# Designing a minibinder against an excisionase family protein

The target is an excisionase family DNA-binding protein from Bacillota.

Target sequence: MRQLRTDEKLLLSVEEAASLLGLSRSKFYLELDKGTFLSVRVGRSRRVPRQWLEDWVQGQIDHAQDRR

Starting binder sequence: MTARESLDEFERLLDEIEPRAEKAEISEELLRRFFSALGKLHRAFRGSRLERRARHLVGIGVDIAEALLAAPDPRGHIDRARQVVRQLRQ

The predicted pose of the binder on its target:
Amino acid sequence: MRQLRTDEKLLLSVEEAASLLGLSRSKFYLELDKGTFLSVRVGRSRRVPRQWLEDWVQGQIDHAQDRR
Amino acid sequence: MTARESLDEFERLLDEIEPRAEKAEISEELLRRFFSALGKLHRAFRGSRLERRARHLVGIGVDIAEALLAAPDPRGHIDRARQVVRQLRQ
Repeated sequence: MRQLRTDEKLLLSVEEAASLLGLSRSKFYLELDKGTFLSVRVGRSRRVPRQWLEDWVQGQIDHAQDRR
Repeated sequence: MTARESLDEFERLLDEIEPRAEKAEISEELLRRFFSALGKLHRAFRGSRLERRARHLVGIGVDIAEALLAAPDPRGHIDRARQVVRQLRQ
């Protein structure tokens, strides 16, 4: 069985995105409902742009450094 | 990235996308850059008085991306996005 390589994909499944961030699927869906992560619909499936996740991580770093 | 820089980058990408959408020649690299620009817009306006308007622009950007993935002509969404960019620049 060929494994998917998330570092090569433009659009990730919710499960792949959650795994990349070390979050449970339930936690990731909670964050999606809050608007924390960008998602796009492709047909009936929800996908998460990989670049958005990378930018979100950078934003968390910036937030921690700028907290006051 | 400043709010102005995020708008400048986003608008340059609209300029790149519009003619390529007419030819159905949108590359994965162009889409990757577009998603990055949306993320930068989202971050640049967080907490500002314009945050709601900027989130609306990001939503239009999602509409553009979905049109590019499913249908070739995002021009109506692009026109709307340009109008909101002008509002955010005021």

All structures and outcomes here come from computation, and none has been measured.

## 1. Mutant E66D

What happens when E66D shortens an acidic side chain in the binder's third helix?

Result: Predicted affinity is lower, so the starting design remains the incumbent. E66 lies against target V40 and R41, forming a salt bridge with R41 and a hydrogen bond to its backbone. Aspartate keeps the charge but may lack the reach, although the mutant cannot be placed reliably enough to tell.

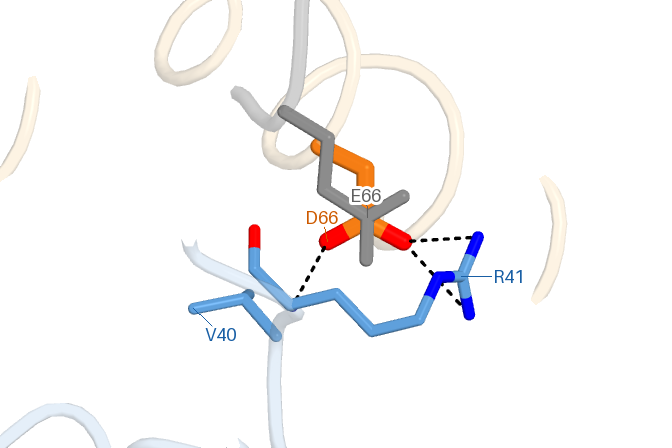
E66D beside target V40 and R41, with the old side chain gray, the new one orange and target residues blue. Only one of the repeated predictions is pictured each time, with dashes for its possible hydrogen bonds; only those that persist from model to model count as bonds in the text.

## 2. Mutant E28Y, G39M, E66Y, L69F

How does the binder fare with E28Y and G39M in helix 2, plus E66Y and L69F in helix 3?

Result: Predicted affinity is much lower. In the incumbent, E28 touches target L10, G39 grazes target W52 and D55, E66 holds target R41, and L69 meets target L11. Four larger side chains may crowd the interface, but no dependable model of the complex emerges to single one out.

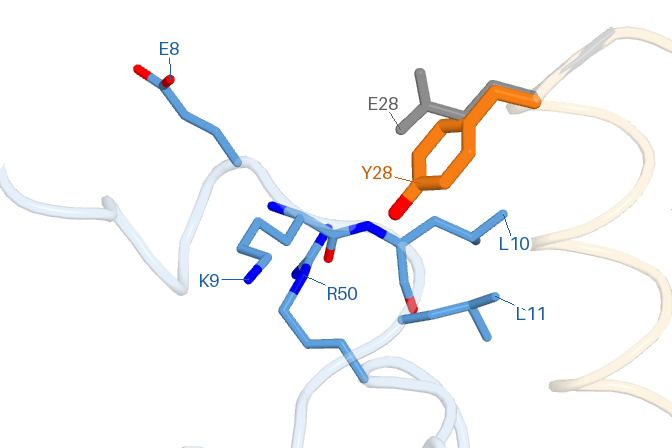
E28Y overlaid on the earlier design's pose, near target L10, L11 and R50.

## 3. Mutant E9R, P72R

What follows from two added arginines, E9R in helix 1 and P72R in a loop?

Result: Predicted affinity is higher, and this mutant becomes the incumbent. Neither position has a lasting target contact before or after, though binder K40 gains a salt bridge with target D55. A more positive binder might suit that acidic patch, but any effect appears indirect.

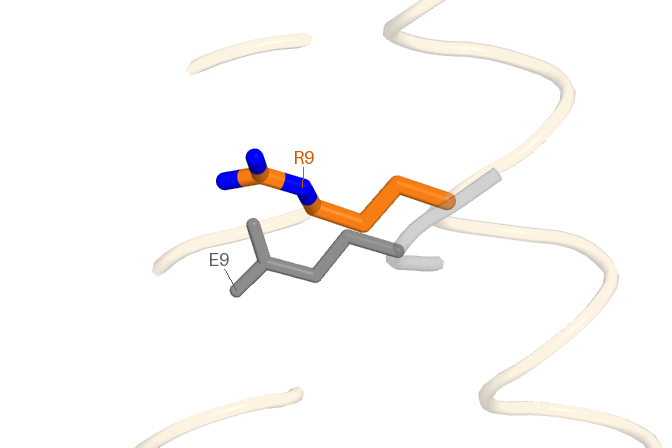
E9R, with no target residue near enough to draw.

## 4. Mutant R32A, R43P, R46K, E66R

What do R32A and R43P in helix 2, R46K in a loop and E66R in helix 3 do together?

Result: They leave predicted affinity far lower, with the binding arrangement uncertain. R32 in the incumbent rests on target L10 and Q51, which alanine would struggle to reach. Proline may also distort helix 2, and arginine at 66 may repel target R41.

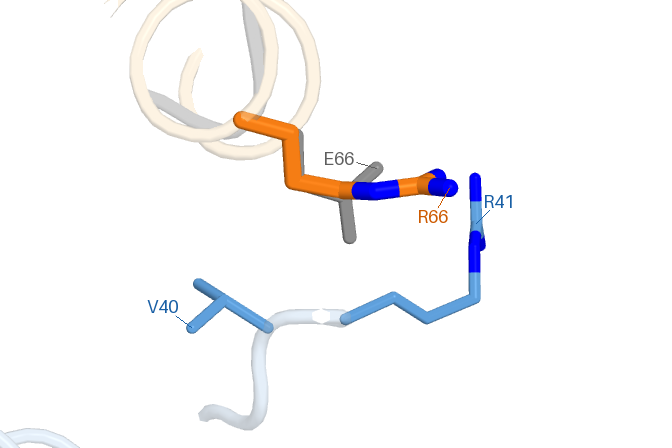
E66R superimposed on the earlier design's pose, beside target V40 and R41.

## 5. Mutant G39A

Does adding one methyl group to helix 2, through G39A, matter?

Result: The mutant has higher predicted affinity, and A39 is carried forward. Glycine only brushes target W52, whereas alanine sits against both W52 and D55. The methyl probably fills a small gap, and alanine's preference for helices may help too.

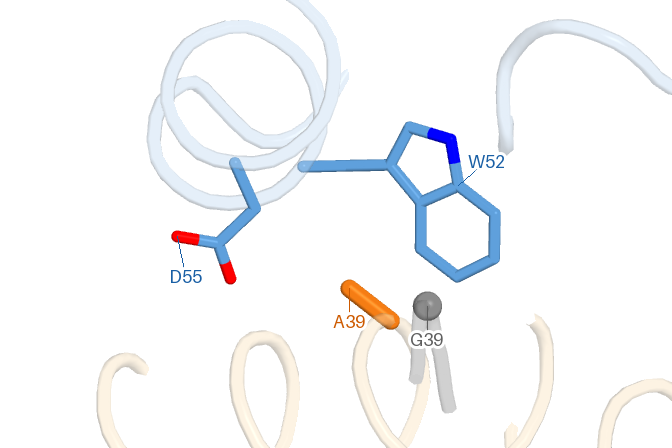
G39A with target W52 and D55.

## 6. Mutant S36T

How does the design respond to S36T, which branches a small polar side chain in helix 2?

Result: Predicted affinity is higher, making this the incumbent. Serine lies against target Q51, while threonine hardly reaches it, so local contacts do not explain the gain. Binder R43 picks up a contact with target G59, perhaps through a small shift of the helix.

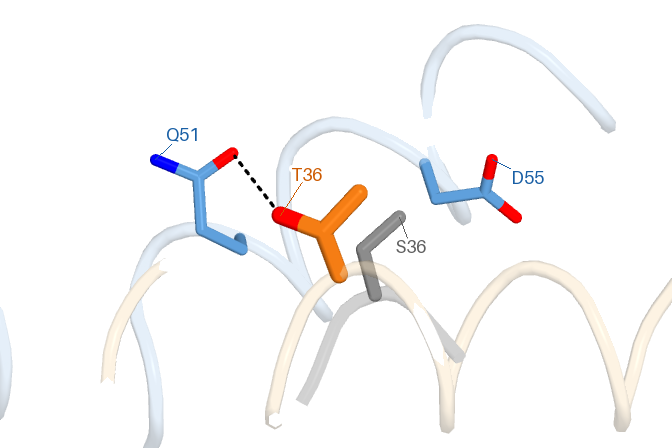
S36T with target Q51 and D55.

## 7. Mutant F35L

What comes of F35L, which trades an aromatic ring in helix 2 for a smaller aliphatic group?

Result: Much lower predicted affinity follows. F35 nestles among target L10, L11, V40 and P49, and leucine retains only L10 and P49. Binder E28 also loses target L10, and binder R43 loses target G59 and D62. The ring seems to fill a hydrophobic patch and thereby seat the whole helix.

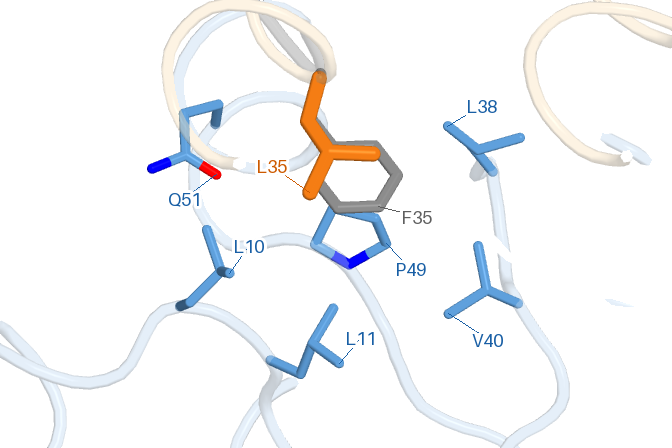
F35L among target L10, L11, V40 and P49.

## 8. Mutant E66D

What does E66D in helix 3 do now that the binder carries R9, T36, A39 and R72?

Result: Once more, predicted affinity is lower. Aspartate keeps the hydrogen bond to the backbone of target R41 but gives up packing against V40 and R41. A new contact between binder L69 and target V40 does not compensate. With charge unchanged, glutamate's extra length is the likely advantage.

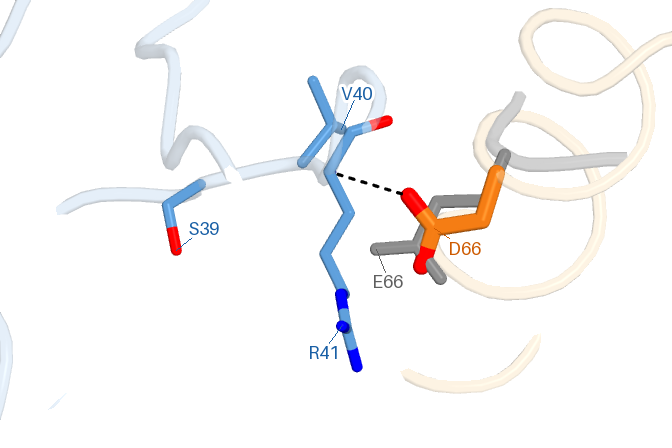
E66D alongside target S39, V40 and R41.

## 9. Mutant I26W, E28L, F35W, T36E

Where does the loop replacement I26W lead when joined by E28L, F35W and T36E in helix 2?

Result: Predicted affinity is far lower, and the model finds no trustworthy placement. Tryptophan may be too large for the site F35 occupies beside target L10 and P49, while glutamate at 36 would bring negative charge near target D55. Neither idea is tested alone.

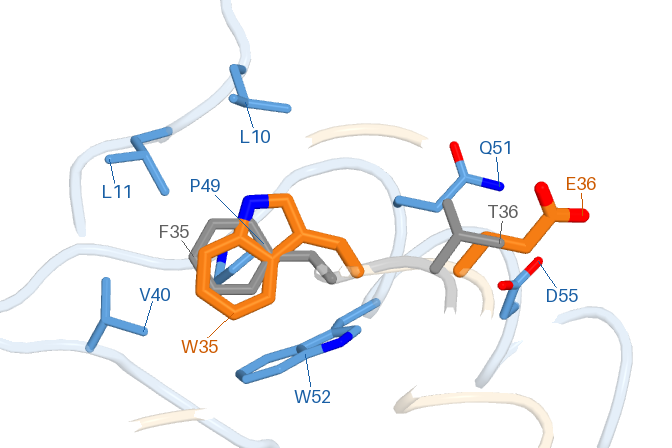
F35W and T36E with target L10, V40, P49, Q51 and D55.

## 10. Mutant R32F, F35L, L38V, E66K

What is the effect of R32F, F35L and L38V in helix 2, combined with E66K in helix 3?

Result: This combination has much lower predicted affinity, and its contacts cannot be assigned. F35L is already costly alone, and lysine at 66 would face the positive target R41. Changing R32, which touches target L10 and Q51, or trimming binder L38 has an unknown share in the loss.

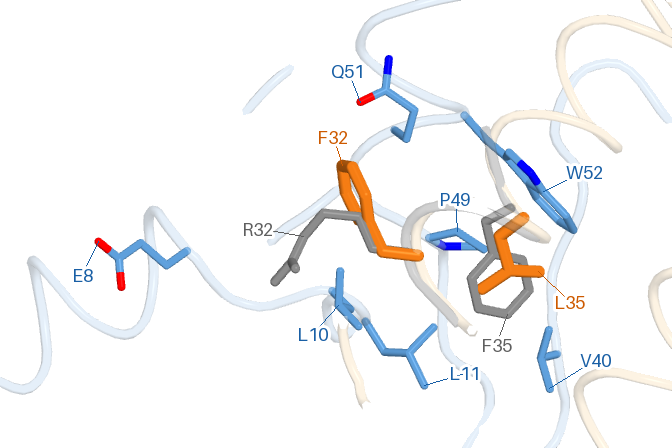
F35L and R32F near target L10, L11, P49 and Q51.

## 11. Mutant A39D, R43Q

How do A39D and R43Q, which make helix 2 more negative, affect the design?

Result: Predicted affinity comes out far lower. D39 still meets target W52 and D55, but sets its charge beside that of D55. Q43 loses the salt bridges that R43 makes with target D55 and D62, and binder K40 loses its own with D55. Repulsion and lost charge pairing could both contribute.

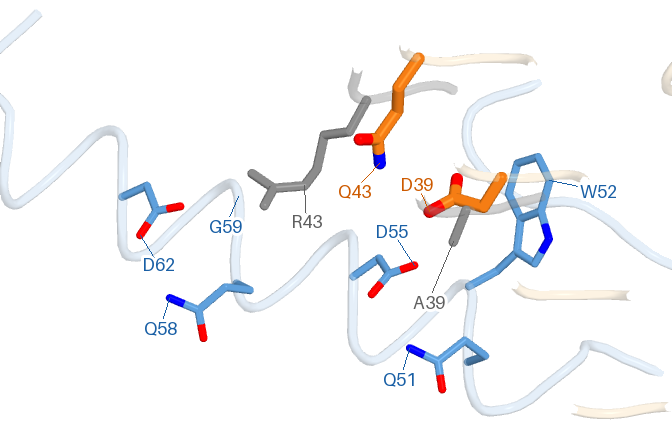
A39D and R43Q facing target W52, D55, G59 and D62.

## 12. Mutant T36S, A39G, E66D, L69Y

What if T36S and A39G restore the original helix 2, while E66D and L69Y alter helix 3?

Result: Predicted affinity is much lower, with no reliable bound structure. The mutant undoes two earlier gains and repeats the unfavorable shortening at 66, so the costs plausibly accumulate. Tyrosine may also fit poorly where L69 meets target L11.

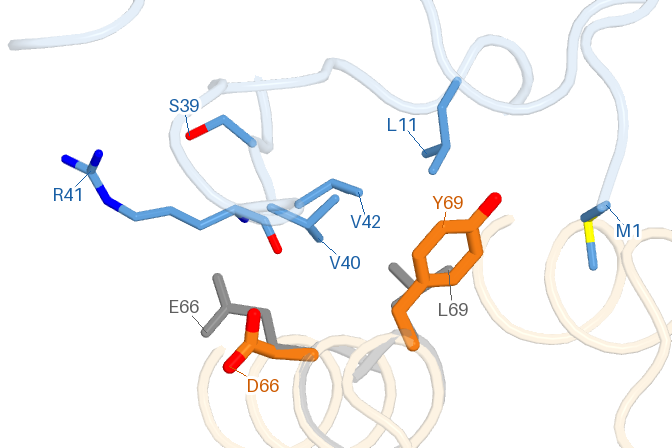
L69Y and E66D laid over the earlier design's pose, near target L11, V40 and R41.

## 13. Mutant T36S, R43G, R46D, V62A

What happens with four smaller side chains: T36S and R43G in helix 2, R46D in a loop and V62A in helix 3?

Result: Predicted affinity is higher, and all four replacements enter the incumbent. S36 forms a hydrogen bond with target D55. Binder H42 now lies against target T36 and hydrogen bonds to the backbone of target G35 and T36.

The gain comes despite losses. The salt bridges of binder R43 and K40 disappear, A62 only skims target L38, and binder R32 and F35 lose target L10 and V40, respectively. Position 46 stays out of contact. Smaller residues may let the binder settle toward the target's loop, but no single replacement can be credited.

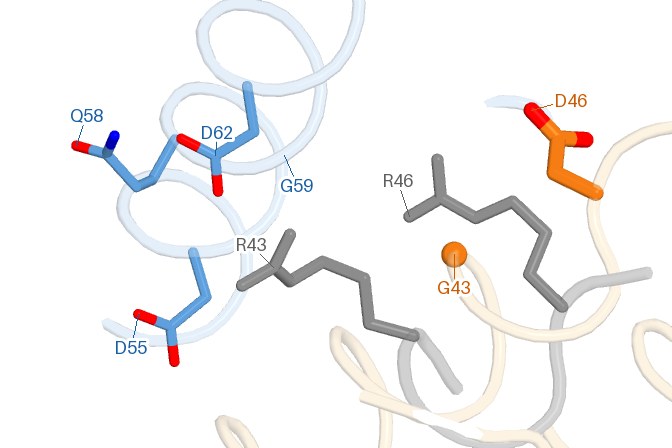
R43G and R46D, shown with target D55, Q58, G59 and D62.

## 14. Mutant A39V

How does the design fare when A39V enlarges this helix 2 side chain?

Result: Valine gives lower predicted affinity. It keeps target W52 and D55 and adds W56, yet binder H42 loses its hold on target T36, and binder R55 leaves target G35. The bulk may push the binder off that loop. Alanine, favored over both glycine and valine, appears to match the available space.

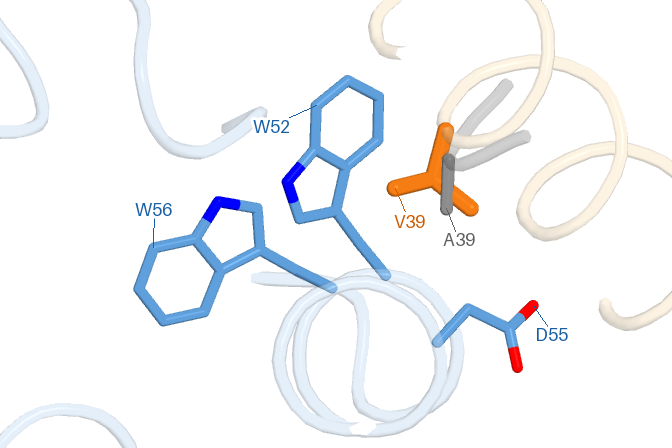
A39V against target W52, D55 and W56.

## 15. Mutant L31I

Does moving a side-chain branch in helix 2, through L31I, make a difference?

Result: Predicted affinity is about the same, and the incumbent keeps L31. Isoleucine loses contact with target L10 and binder L69 loses target L11, while binder F35 gains target L38. These changes may offset one another, or the lost contacts may contribute little.

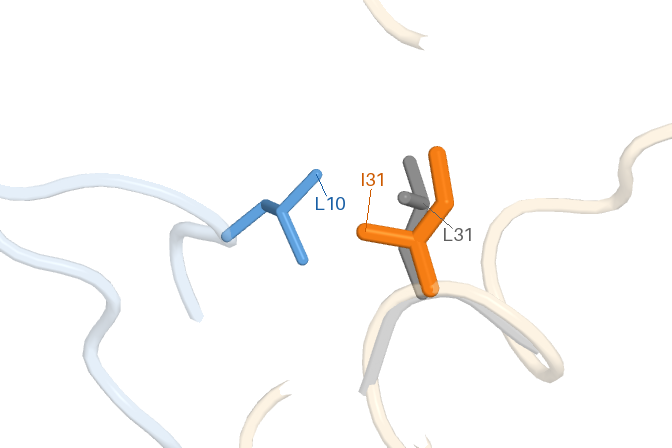
L31I with target L10.

## 16. Mutant A24G, K40H, L41I, H56Y

What results from A24G in a loop, K40H and L41I in helix 2, and H56Y in helix 3?

Result: Predicted affinity is essentially unchanged, so none is kept. Binder positions 24, 41 and 56 make no persistent target contact in either design. Histidine at 40 rests against target D55 as lysine does, which probably leaves the interface much as it is.

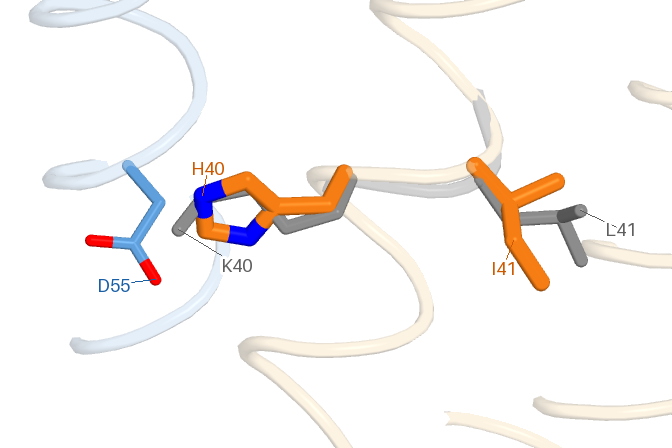
K40H and L41I with target D55.

## 17. Mutant A39D, E66D

How does the binder respond to two aspartates, A39D in helix 2 and E66D in helix 3?

Result: Predicted affinity is far lower, and the mutant's position on the target is unresolved. Earlier mutants suggest that D39 is repelled by target D55, while D66 is too short to lie along target V40 and R41.

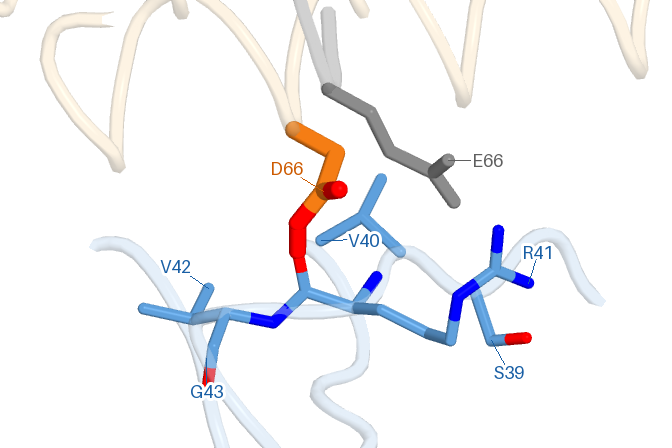
E66D beside target S39, V40, R41 and V42.

## The final design and what the target wants

The best design is mutant 13, whose predicted affinity is much higher than that of the start and whose interface is modelled with confidence. It carries E9R, G39A, R43G, R46D, V62A and P72R, with position 36 back to serine.

Final binder sequence: MTARESLDRFERLLDEIEPRAEKAEISEELLRRFFSALAKLHGAFDGSRLERRARHLVGIGADIAEALLAARDPRGHIDRARQVVRQLRQ

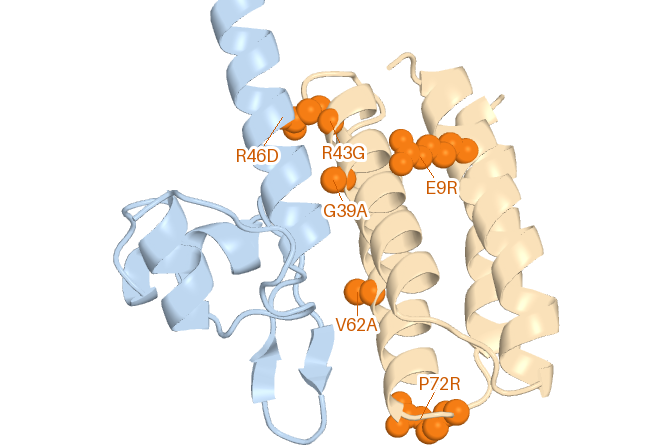
The final complex, with the target pale blue, the binder pale orange and side chains that differ from the start as orange spheres.

The predictions most clearly favor three binder residues. Phenylalanine at 35 covers the hydrophobic patch of target L10, L11, P49 and W52. Alanine at 39 fits against target W52 and D55. Glutamate at 66 is long enough to pack along target V40 and R41 while hydrogen bonding to the R41 backbone.

Around these, the favored design uses hydrogen bond donors: S36 for target D55, and H42 and R55 for the target backbone from K34 to T36. Salt bridges from position 43 appear dispensable in this arrangement, and positions 31 and 40 tolerate the replacements tried.

The predictions argue against leucine at 35, glycine or valine at 39, and aspartate at 66. On the weaker evidence of combined replacements, they also disfavor negative charge at 39, positive charge at 66, and several bulky additions to the interface at once.